# Antibody Fv variants against a DUF4286 protein

The target is a DUF4286 domain-containing protein from Bacteroidota.

Target sequence: MIVFNNTIKIDPFIEEAWLQWLIQEHIPEIMALGLFTEWKMFRLLEQDDTEGMTFVIQYFAPSLENYYQFTEEFAPALQRRSFDKWGDRFIAFRTIMEVVH

Starting Fv, numbered sequentially along each chain: VH: QVQLVQSGAEVKKPGASVKVSCKASGYTFTDGGIHWVRQAPGQGLEWMGRILDYSGFTKYAPRLQDRVTMTRDTSTSTVYMELSSLRSEDTAVYYCARKYAYDYDKGFGFDYWGQGTTVTVSS VL: DVVMTQSPLSLPVTLGQPASISCKSSQSLSPTALKLLTNWFQQRPGQSPRRLIYKLSNRDSGVPDRFSGSGSGTDFTLKISRVEAEDVGVYYCMQSLKLLPTFGQGTRLEIK

This is the structural model for those sequences.
């Protein structure tokens, strides 16, 4: 099981609209590809939130093949759509992890 | 302009192998994957497999996985499909098709197709 | 694997009359998946396939407005409001859910 982990610090002025868009549009689009089996969302605690809160969105893939297909055939278009909507008002850091237990 | 140009027609005997090339131009080659689809005379389209052009990771149709190999050369923006142990049933037109990662507005289907390569397997 | 079943397989149509081609998937697709992952292709005699409809209902460049697509759940439909002579060919639905694209068997459209 592979976890595609997205850590996002979001501009406080767009946070509410971004969260609504993320849950209602963006996550459903990613899940509709059939490459991930579940998603989870978290807010990072013990952070300096004065310039915005930090969220983590995880997508769970059965294999590295599912993840590579996502990154090579889908992710650039979806990331471009996100950038076109929000501009540089969020900072994203992406990691991939393997479930070990 | 986006183009996929395939190698020329081939005539093979049963038991031989064939290697068909597909050269991409007019876009950044590593921005998606190349899929292969064949069509036997008078028949429909059969998906054979794909290669992810950046990573080189492959996926093959289960019926063909023991006989098909796909490779790419990023320096020439070319994908190769090799089918071994040819049989008369492998007589078909072989197409490459692009699945492009950067055009959300047009979705995630096959937007450009090669001209096709006729492979004839005859005894 | 998702199986795509087209009907009819042969479609003789009188010029100027409507035509409708149905495609059914063996698995239900969410509204979002239908919009992202389904396509229709046209293959004219002697030519490579070309994309006709993307994202369920959008016409690709150069496709006349007499073509329309729709669908929900397991069912997708391609309609031609008035068939013209240039519409002769074979039409394929496709879906690309999960790693494995699959095509319908094709519908041969002919003028009677």
């Amino acid at each position: 099981m592979i976890v595609f982990n997205n850590t996002i610090k979001i501009d406080p002025f767009i946070e509410e609209a971004w969260l609504q868009w993320l849950i209602q549009e963006h996550i459903p689009e990613i899940m509709a590809l059939g490459l991930f089996t579940e998603w989870k969302m978290f807010r990072l605690l013990e952070q300096d939130d004065t310039e915005g809160m930090t969220f983590v969105i995880q997508y769970f893939a059965p294999s590295l093949e599912n993840y590579y297909q996502f990154t090579e055939e889908f992710a650039p278009a979806l990331q471009r759509r996100s950038f076109d909507k929000w501009g540089d008002r969020f900072i994203a850091f992406r990691t991939i992890m393997e479930v070990v237990h | 302009q986006v183009q996929l140009v395939q190698s020329g027609a081939e005539v093979k005997k049963p038991g031989a192998s064939v290697k068909v090339s597909c050269k991409a131009s007019g876009y950044t080659f590593t921005d998606g994957g190349i899929h292969w689809v064949r069509q036997a005379p008078g028949q429909g389209l059969e998906w054979m497999g794909r290669i992810l052009d950046y990573s080189g990771f492959t996926k093959y149709a289960p019926r063909l996985q023991d006989r098909v190999t796909m490779t790419r050369d990023t320096s020439t923006s070319t994908v190769y499909m090799e089918l071994s142990s040819l049989r008369s049933e492998d007589t078909a037109v072989y197409y490459c098709a692009r699945k492009y990662a950067y055009d959300y507005d047009k979705g995630f289907g096959f937007d450009y197709w090669g001209q096709g390569t006729t492979v004839t397997v005859s005894s | 694997d998702v199986v795509m079943t087209q009907s009819p397989l042969s479609l003789p149509v009188t010029l100027g009359q409507p035509a409708s081609i149905s495609c059914k998937s063996s698995q239900s697709l969410s509204p979002t998946a239908l919009k992202l992952l389904t396509n229709w292709f046209q293959q004219r005699p002697g030519q490579s396939p070309r994309r006709l409809i993307y994202k369920l209902s959008n016409r690709d460049s150069g496709v006349p407005d007499r073509f329309s697509g729709s669908g929900s759940g397991t069912d997708f439909t391609l309609k031609i409001s008035r068939v013209e002579a240039e519409d002769v060919g074979v039409y394929y639905c496709m879906q690309s859910l999960k790693l494995l694209p699959t095509f319908g068997q094709g519908t041969r459209l002919e003028i009677k």

All structures and binding effects here, however plausible, are computed predictions rather than measurements.

## Trial 1

The substitution is K to Y at heavy position 99, in CDR-H3, where the lysine lies against target E73 and F74 and forms a salt bridge with E73. Once it is made, the predicted interaction with the target is strengthened, and this variant becomes the parent for further substitutions.

The tyrosine touches both residues without the salt bridge, and the backbones of heavy G32 and D53 gain hydrogen bonds to target E72. An aromatic ring may suit this spot better than a charge.

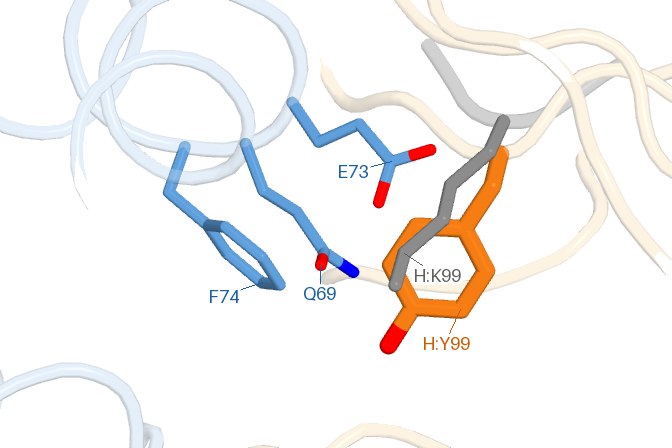
Heavy K99 (gray) to Y (orange), with target Q69, E73 and F74 in blue. The close-ups each come from a single predicted structure, whose polar contacts are dashed; a bond that most other predictions lack is treated as absent in the text.

## Trial 2

D to G at heavy position 105 replaces a CDR-H3 aspartate that forms a salt bridge with target R81. Under this substitution, the computed affinity moves downward, and the parent stays. Glycine makes no lasting contact, so the lost charge pair is the likely cost.

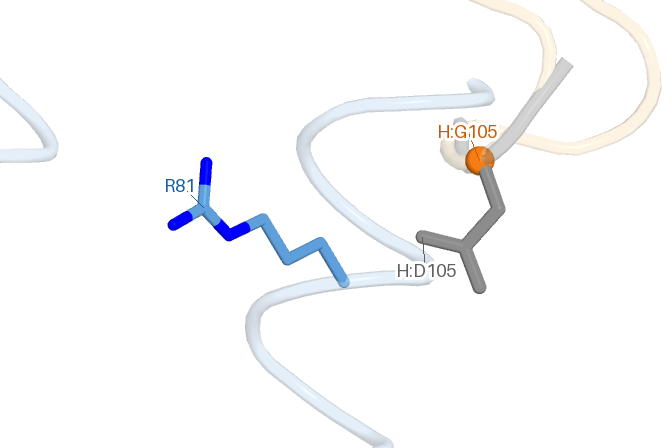
Heavy D105 to G, with target R81.

## Trial 3

D to L at heavy position 53 alters a CDR-H2 residue whose backbone hydrogen bonds to target E72. The modelled interaction between the target and this variant benefits, and it becomes the parent.

The backbone bond persists, and heavy L52 regains a contact with target E72 that was lost in trial 1. Removing a negative charge near that glutamate probably helps the loop settle.

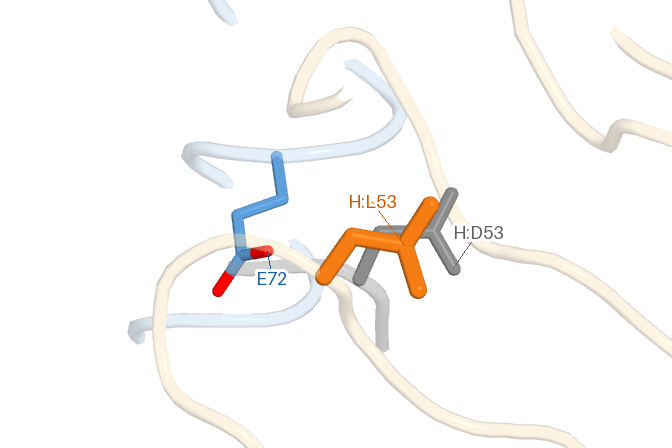
Heavy D53 to L, with target E72.

## Trial 4

Y to W at heavy position 104 enlarges a CDR-H3 ring that hydrogen bonds to target E29 and rests against E29, A77, L78 and R81. With tryptophan in place, the predicted interaction is undermined, so tyrosine stays. The new ring keeps all these contacts, which leaves the decline unexplained.

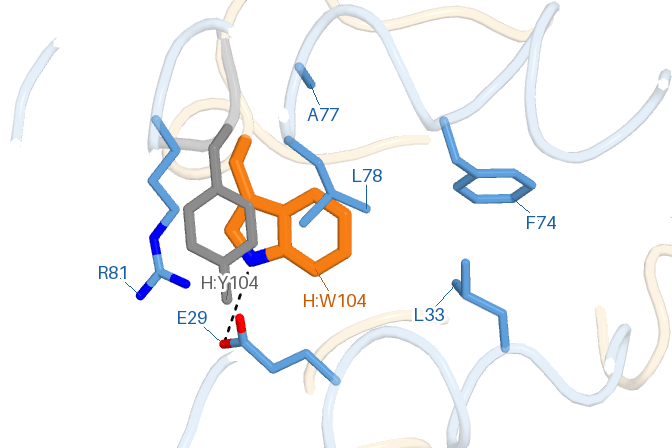
Heavy Y104 to W, with target E29, A77, L78 and R81.

## Trial 5

S to D at heavy position 55 changes a CDR-H2 serine that touches target Y68 and hydrogen bonds to E72 through both backbone and side chain. Under this substitution, the expected affinity falls steeply, and the parent is kept.

No reliable bound arrangement emerges. A carboxylate in place of the hydroxyl would probably repel target E72.

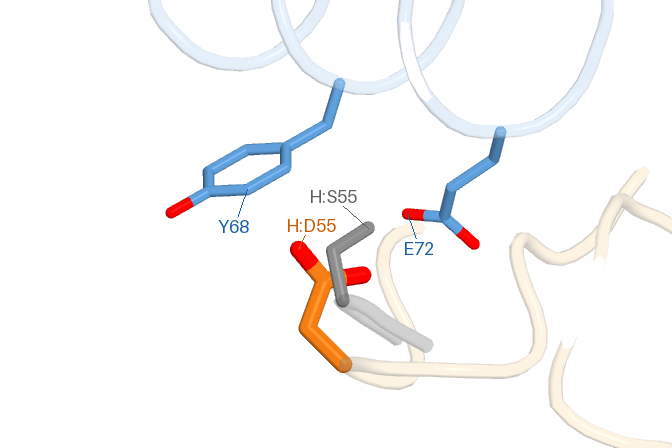
Heavy S55 to D, overlaid on the parent's pose, with target Y68 and E72.

## Trial 6

K to N at light position 98 shortens a CDR-L3 side chain that only grazes target L33 and G34. The predicted interaction with this variant is essentially unaffected, and the substitution is not carried forward. Asparagine has no stable contact, suggesting that the lysine side chain contributes little.

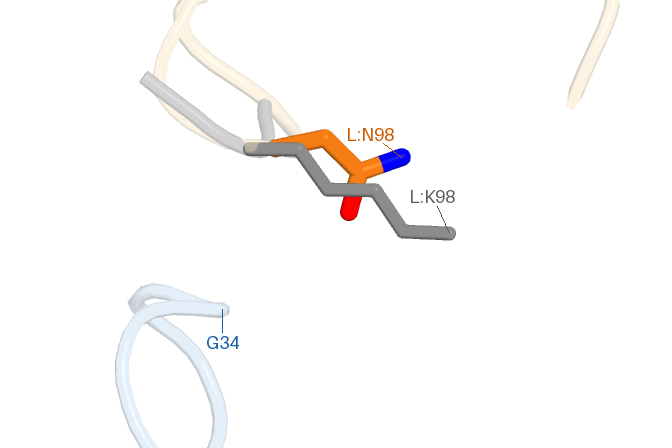
Light K98 to N, with target G34.

## Trial 7

Y to F at heavy position 102 removes the hydroxyl from a CDR-H3 tyrosine that leans on target R80 and hydrogen bonds to it. Once it is made, the modelled interaction is preserved at about the level of the parent, which stays.

Phenylalanine still lies against target R80 without the hydrogen bond. The ring seems to be the useful part.

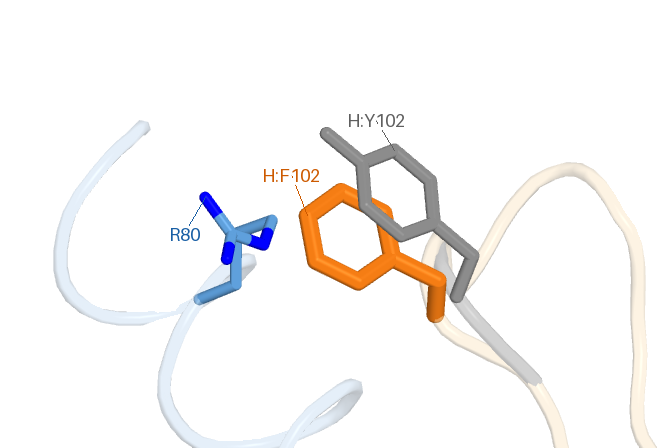
Heavy Y102 to F, with target R80.

## Trial 8

L to F at heavy position 52 replaces a CDR-H2 leucine nestled among target Y68, Q69, E72 and E73. Under this substitution, the computed affinity moves sharply downward, and leucine is retained.

Phenylalanine reaches only target E72 and E73. Heavy R50 switches its salt bridge from target E65 to E73, and heavy G32 and G33 lose their backbone bonds to the target. The ring apparently fits this helix poorly and disturbs its neighbours.

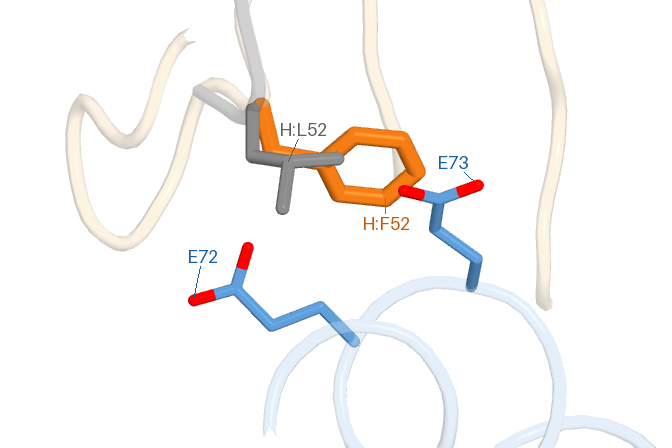
Heavy L52 to F, with the parent overlaid on the variant's pose, beside target E72 and E73.

## Trial 9

Y to E at heavy position 104 exchanges the ring that spans target E29, A77, L78 and R81 for an acid. The predicted interaction with this variant suffers, and the parent stands.

Glutamate keeps only the contact with target R81 and sits near the like charge of D84. Since tryptophan also falls short, the site seems to prefer the size and shape of tyrosine.

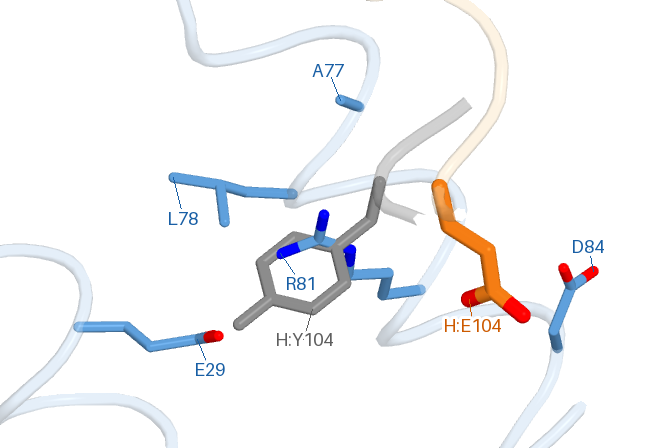
Heavy Y104 to E, with target E29, A77, L78, R81 and D84.

## Trial 10

R to L at heavy position 50 replaces a CDR-H2 arginine that forms a salt bridge with target E65 and a hydrogen bond with Q69. Once it is made, the modelled interaction is severely undermined, so arginine stays.

The variant cannot be placed on the target with any certainty. Leucine can make neither polar bond, and this acidic surface probably needs the positive charge here.

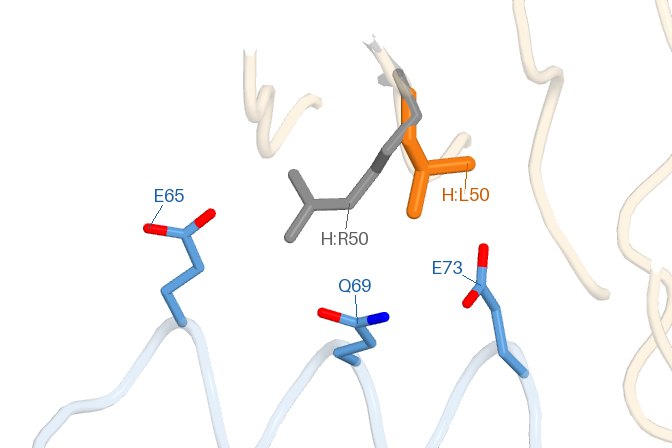
Heavy R50 to L, overlaid on the parent's pose, with target E65, Q69 and E73.

## Trial 11

Y to E at heavy position 99 swaps out the ring lying against target E73 and F74. Under this substitution, the expected affinity drops far below that of the parent, which is kept. The binding geometry is uncertain, but glutamate would likely repel target E73 while giving up the aromatic packing.

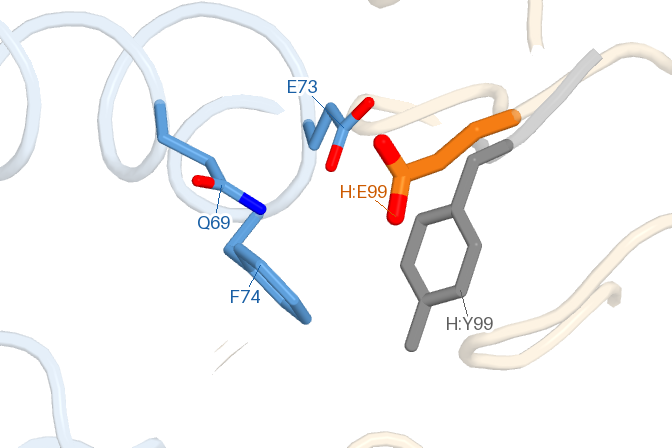
Heavy Y99 to E, overlaid on the parent's pose, with target Q69, E73 and F74.

## Trial 12

Y to R at heavy position 100 changes a CDR-H3 tyrosine that rests on target P76. The computed interaction between the target and this variant suffers, and tyrosine remains.

Arginine only brushes target E73 and P76. A ring against proline appears to be worth more than a loosely placed positive charge, even with acids nearby.

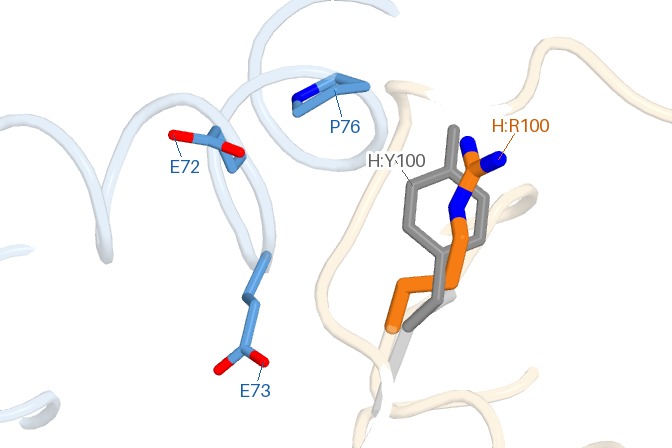
Heavy Y100 to R, with target E72, E73 and P76.

## Trial 13

Y to K at heavy position 102 replaces the tyrosine that contacts and hydrogen bonds to target R80. With lysine in place, the predicted interaction is greatly weakened, and the parent stays.

Lysine finds no steady partner, the binder shifts, and heavy G32, H35 and L53 lose hydrogen bonds to target E72 or E73. As phenylalanine is tolerated, the likely causes are the missing ring and a positive charge facing target R80.

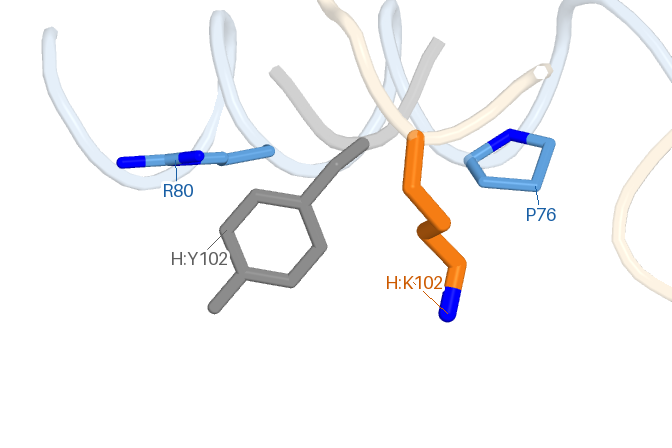
Heavy Y102 to K, with target P76 and R80.

## Trial 14

S to M at heavy position 55 lengthens the side chain that touches target Y68 and hydrogen bonds to E72. Under this substitution, the modelled affinity moves far downward, and serine is kept.

There is no dependable model of the complex. Together with the aspartate result, this suggests that the position needs a small hydrogen bond donor.

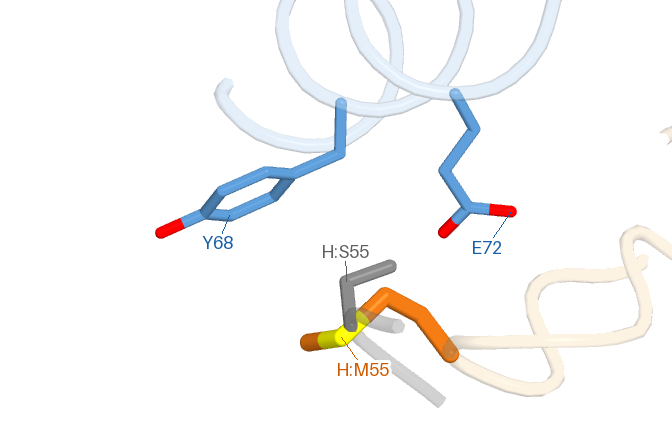
Heavy S55 to M, overlaid on the parent's pose, with target Y68 and E72.

## Trial 15

Y to I at heavy position 99 puts a branched aliphatic side chain where the ring meets target E73 and F74. The predicted interaction with this variant suffers, and the parent is unchanged.

Isoleucine touches target E73 but not F74, and new contacts from heavy A101 do not make up the difference. Hydrophobicity alone seems insufficient without the reach and flat face of tyrosine.

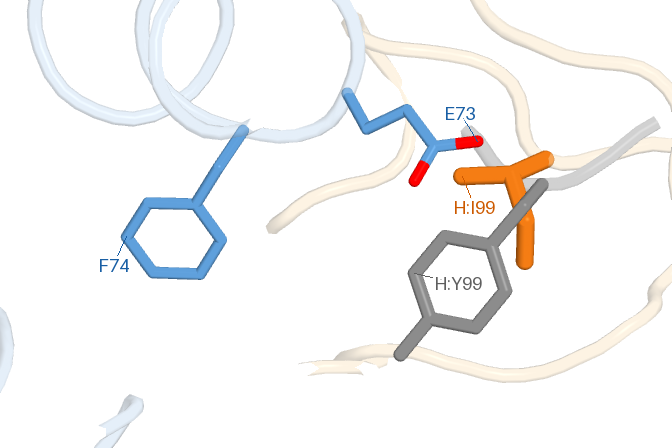
Heavy Y99 to I, with target E73 and F74.

## Trial 16

L to G at light position 99 removes a CDR-L3 side chain that sits against target L35 and Q69. Once it is made, the computed interaction is strengthened, and this variant becomes the parent.

The glycine backbone hydrogen bonds to target Q69. Heavy A101 gains a backbone bond with target A77, while heavy G33 loses one to E73. Shedding bulk may let the light loop approach more closely.

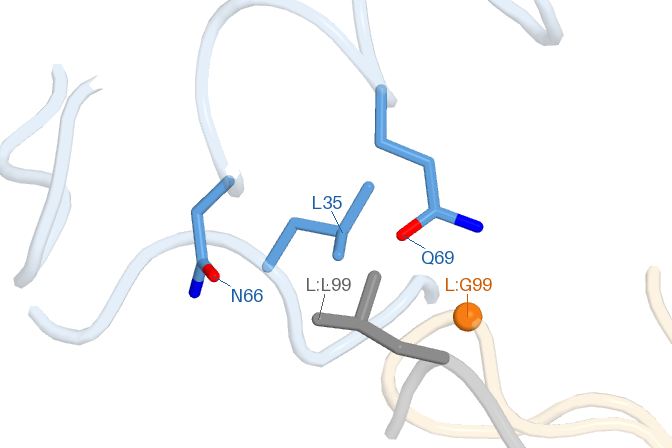
Light L99 to G, with target L35, N66 and Q69.

## Trial 17

L to Q at heavy position 52 places a polar amide where leucine contacts target Y68, Q69, E72 and E73. Under this substitution, the expected affinity falls sharply, and leucine stays.

No trustworthy pose is available to inspect. Given the phenylalanine result, both the shape and the nonpolar character of leucine probably matter.

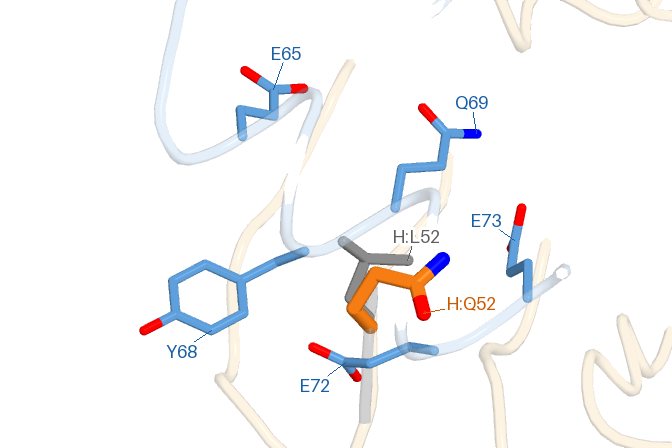
Heavy L52 to Q, overlaid on the parent's pose, with target Y68, Q69, E72 and E73.

## Trial 18

G to D at heavy position 32 adds a side chain to a CDR-H1 residue whose backbone hydrogen bonds to that of target E72. The modelled interaction with this variant suffers heavily, and the parent is retained.

Aspartate loses that bond and only skims target E73, while heavy H35 and L53 also lose their hydrogen bonds to the target. Added bulk, charge repulsion or both may be responsible.

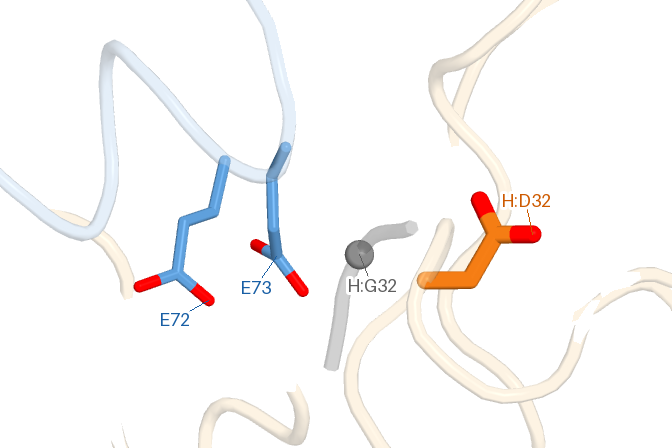
Heavy G32 to D, with target E72 and E73.

## The resulting design

The best design carries K to Y at heavy position 99, D to L at heavy position 53 and L to G at light position 99. It is predicted to bind far better than the start, with a confidently modelled interface.

Final sequence: VH: QVQLVQSGAEVKKPGASVKVSCKASGYTFTDGGIHWVRQAPGQGLEWMGRILLYSGFTKYAPRLQDRVTMTRDTSTSTVYMELSSLRSEDTAVYYCARYYAYDYDKGFGFDYWGQGTTVTVSS VL: DVVMTQSPLSLPVTLGQPASISCKSSQSLSPTALKLLTNWFQQRPGQSPRRLIYKLSNRDSGVPDRFSGSGSGTDFTLKISRVEAEDVGVYYCMQSLKGLPTFGQGTRLEIK

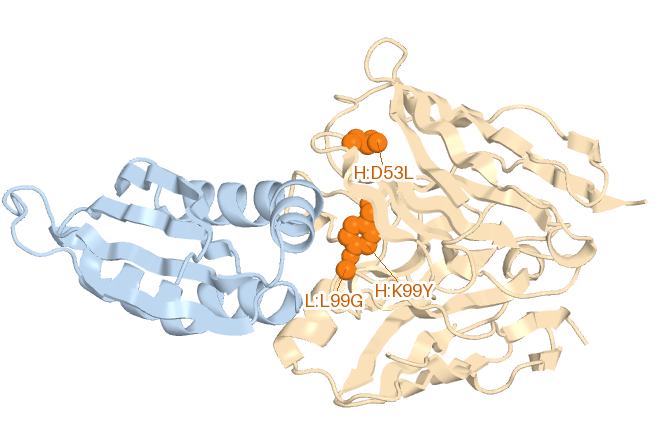
The final complex, with the target pale blue, the binder pale orange and side chains that differ from the start as orange spheres.

## What this target wants from a binder

The predictions favor a close fit to the acidic helical stretch bearing target E65, E72 and E73. Heavy R50 supplies a positive charge, L52 a nonpolar side chain of suitable shape and S55 a small hydroxyl. Backbone hydrogen bonds complete the fit, with glycine preferred at heavy 32 and light 99, and uncharged leucine over aspartate at heavy 53.

In CDR-H3, they favor aromatic rings: heavy Y99 against target E73 and F74, heavy Y100 on target P76, tyrosine or phenylalanine at heavy 102 on target R80, and heavy Y104 between target E29 and R81. Aspartate is also worth keeping at heavy 105, near target R81, whereas light 98 accepts lysine or asparagine.

The predictions argue against acids at heavy 32, 53, 55, 99 and 104, and against trading the rings at heavy 100 or 102 for positive charges. They also disfavor the larger side chains tried at heavy 52, 55 and 104.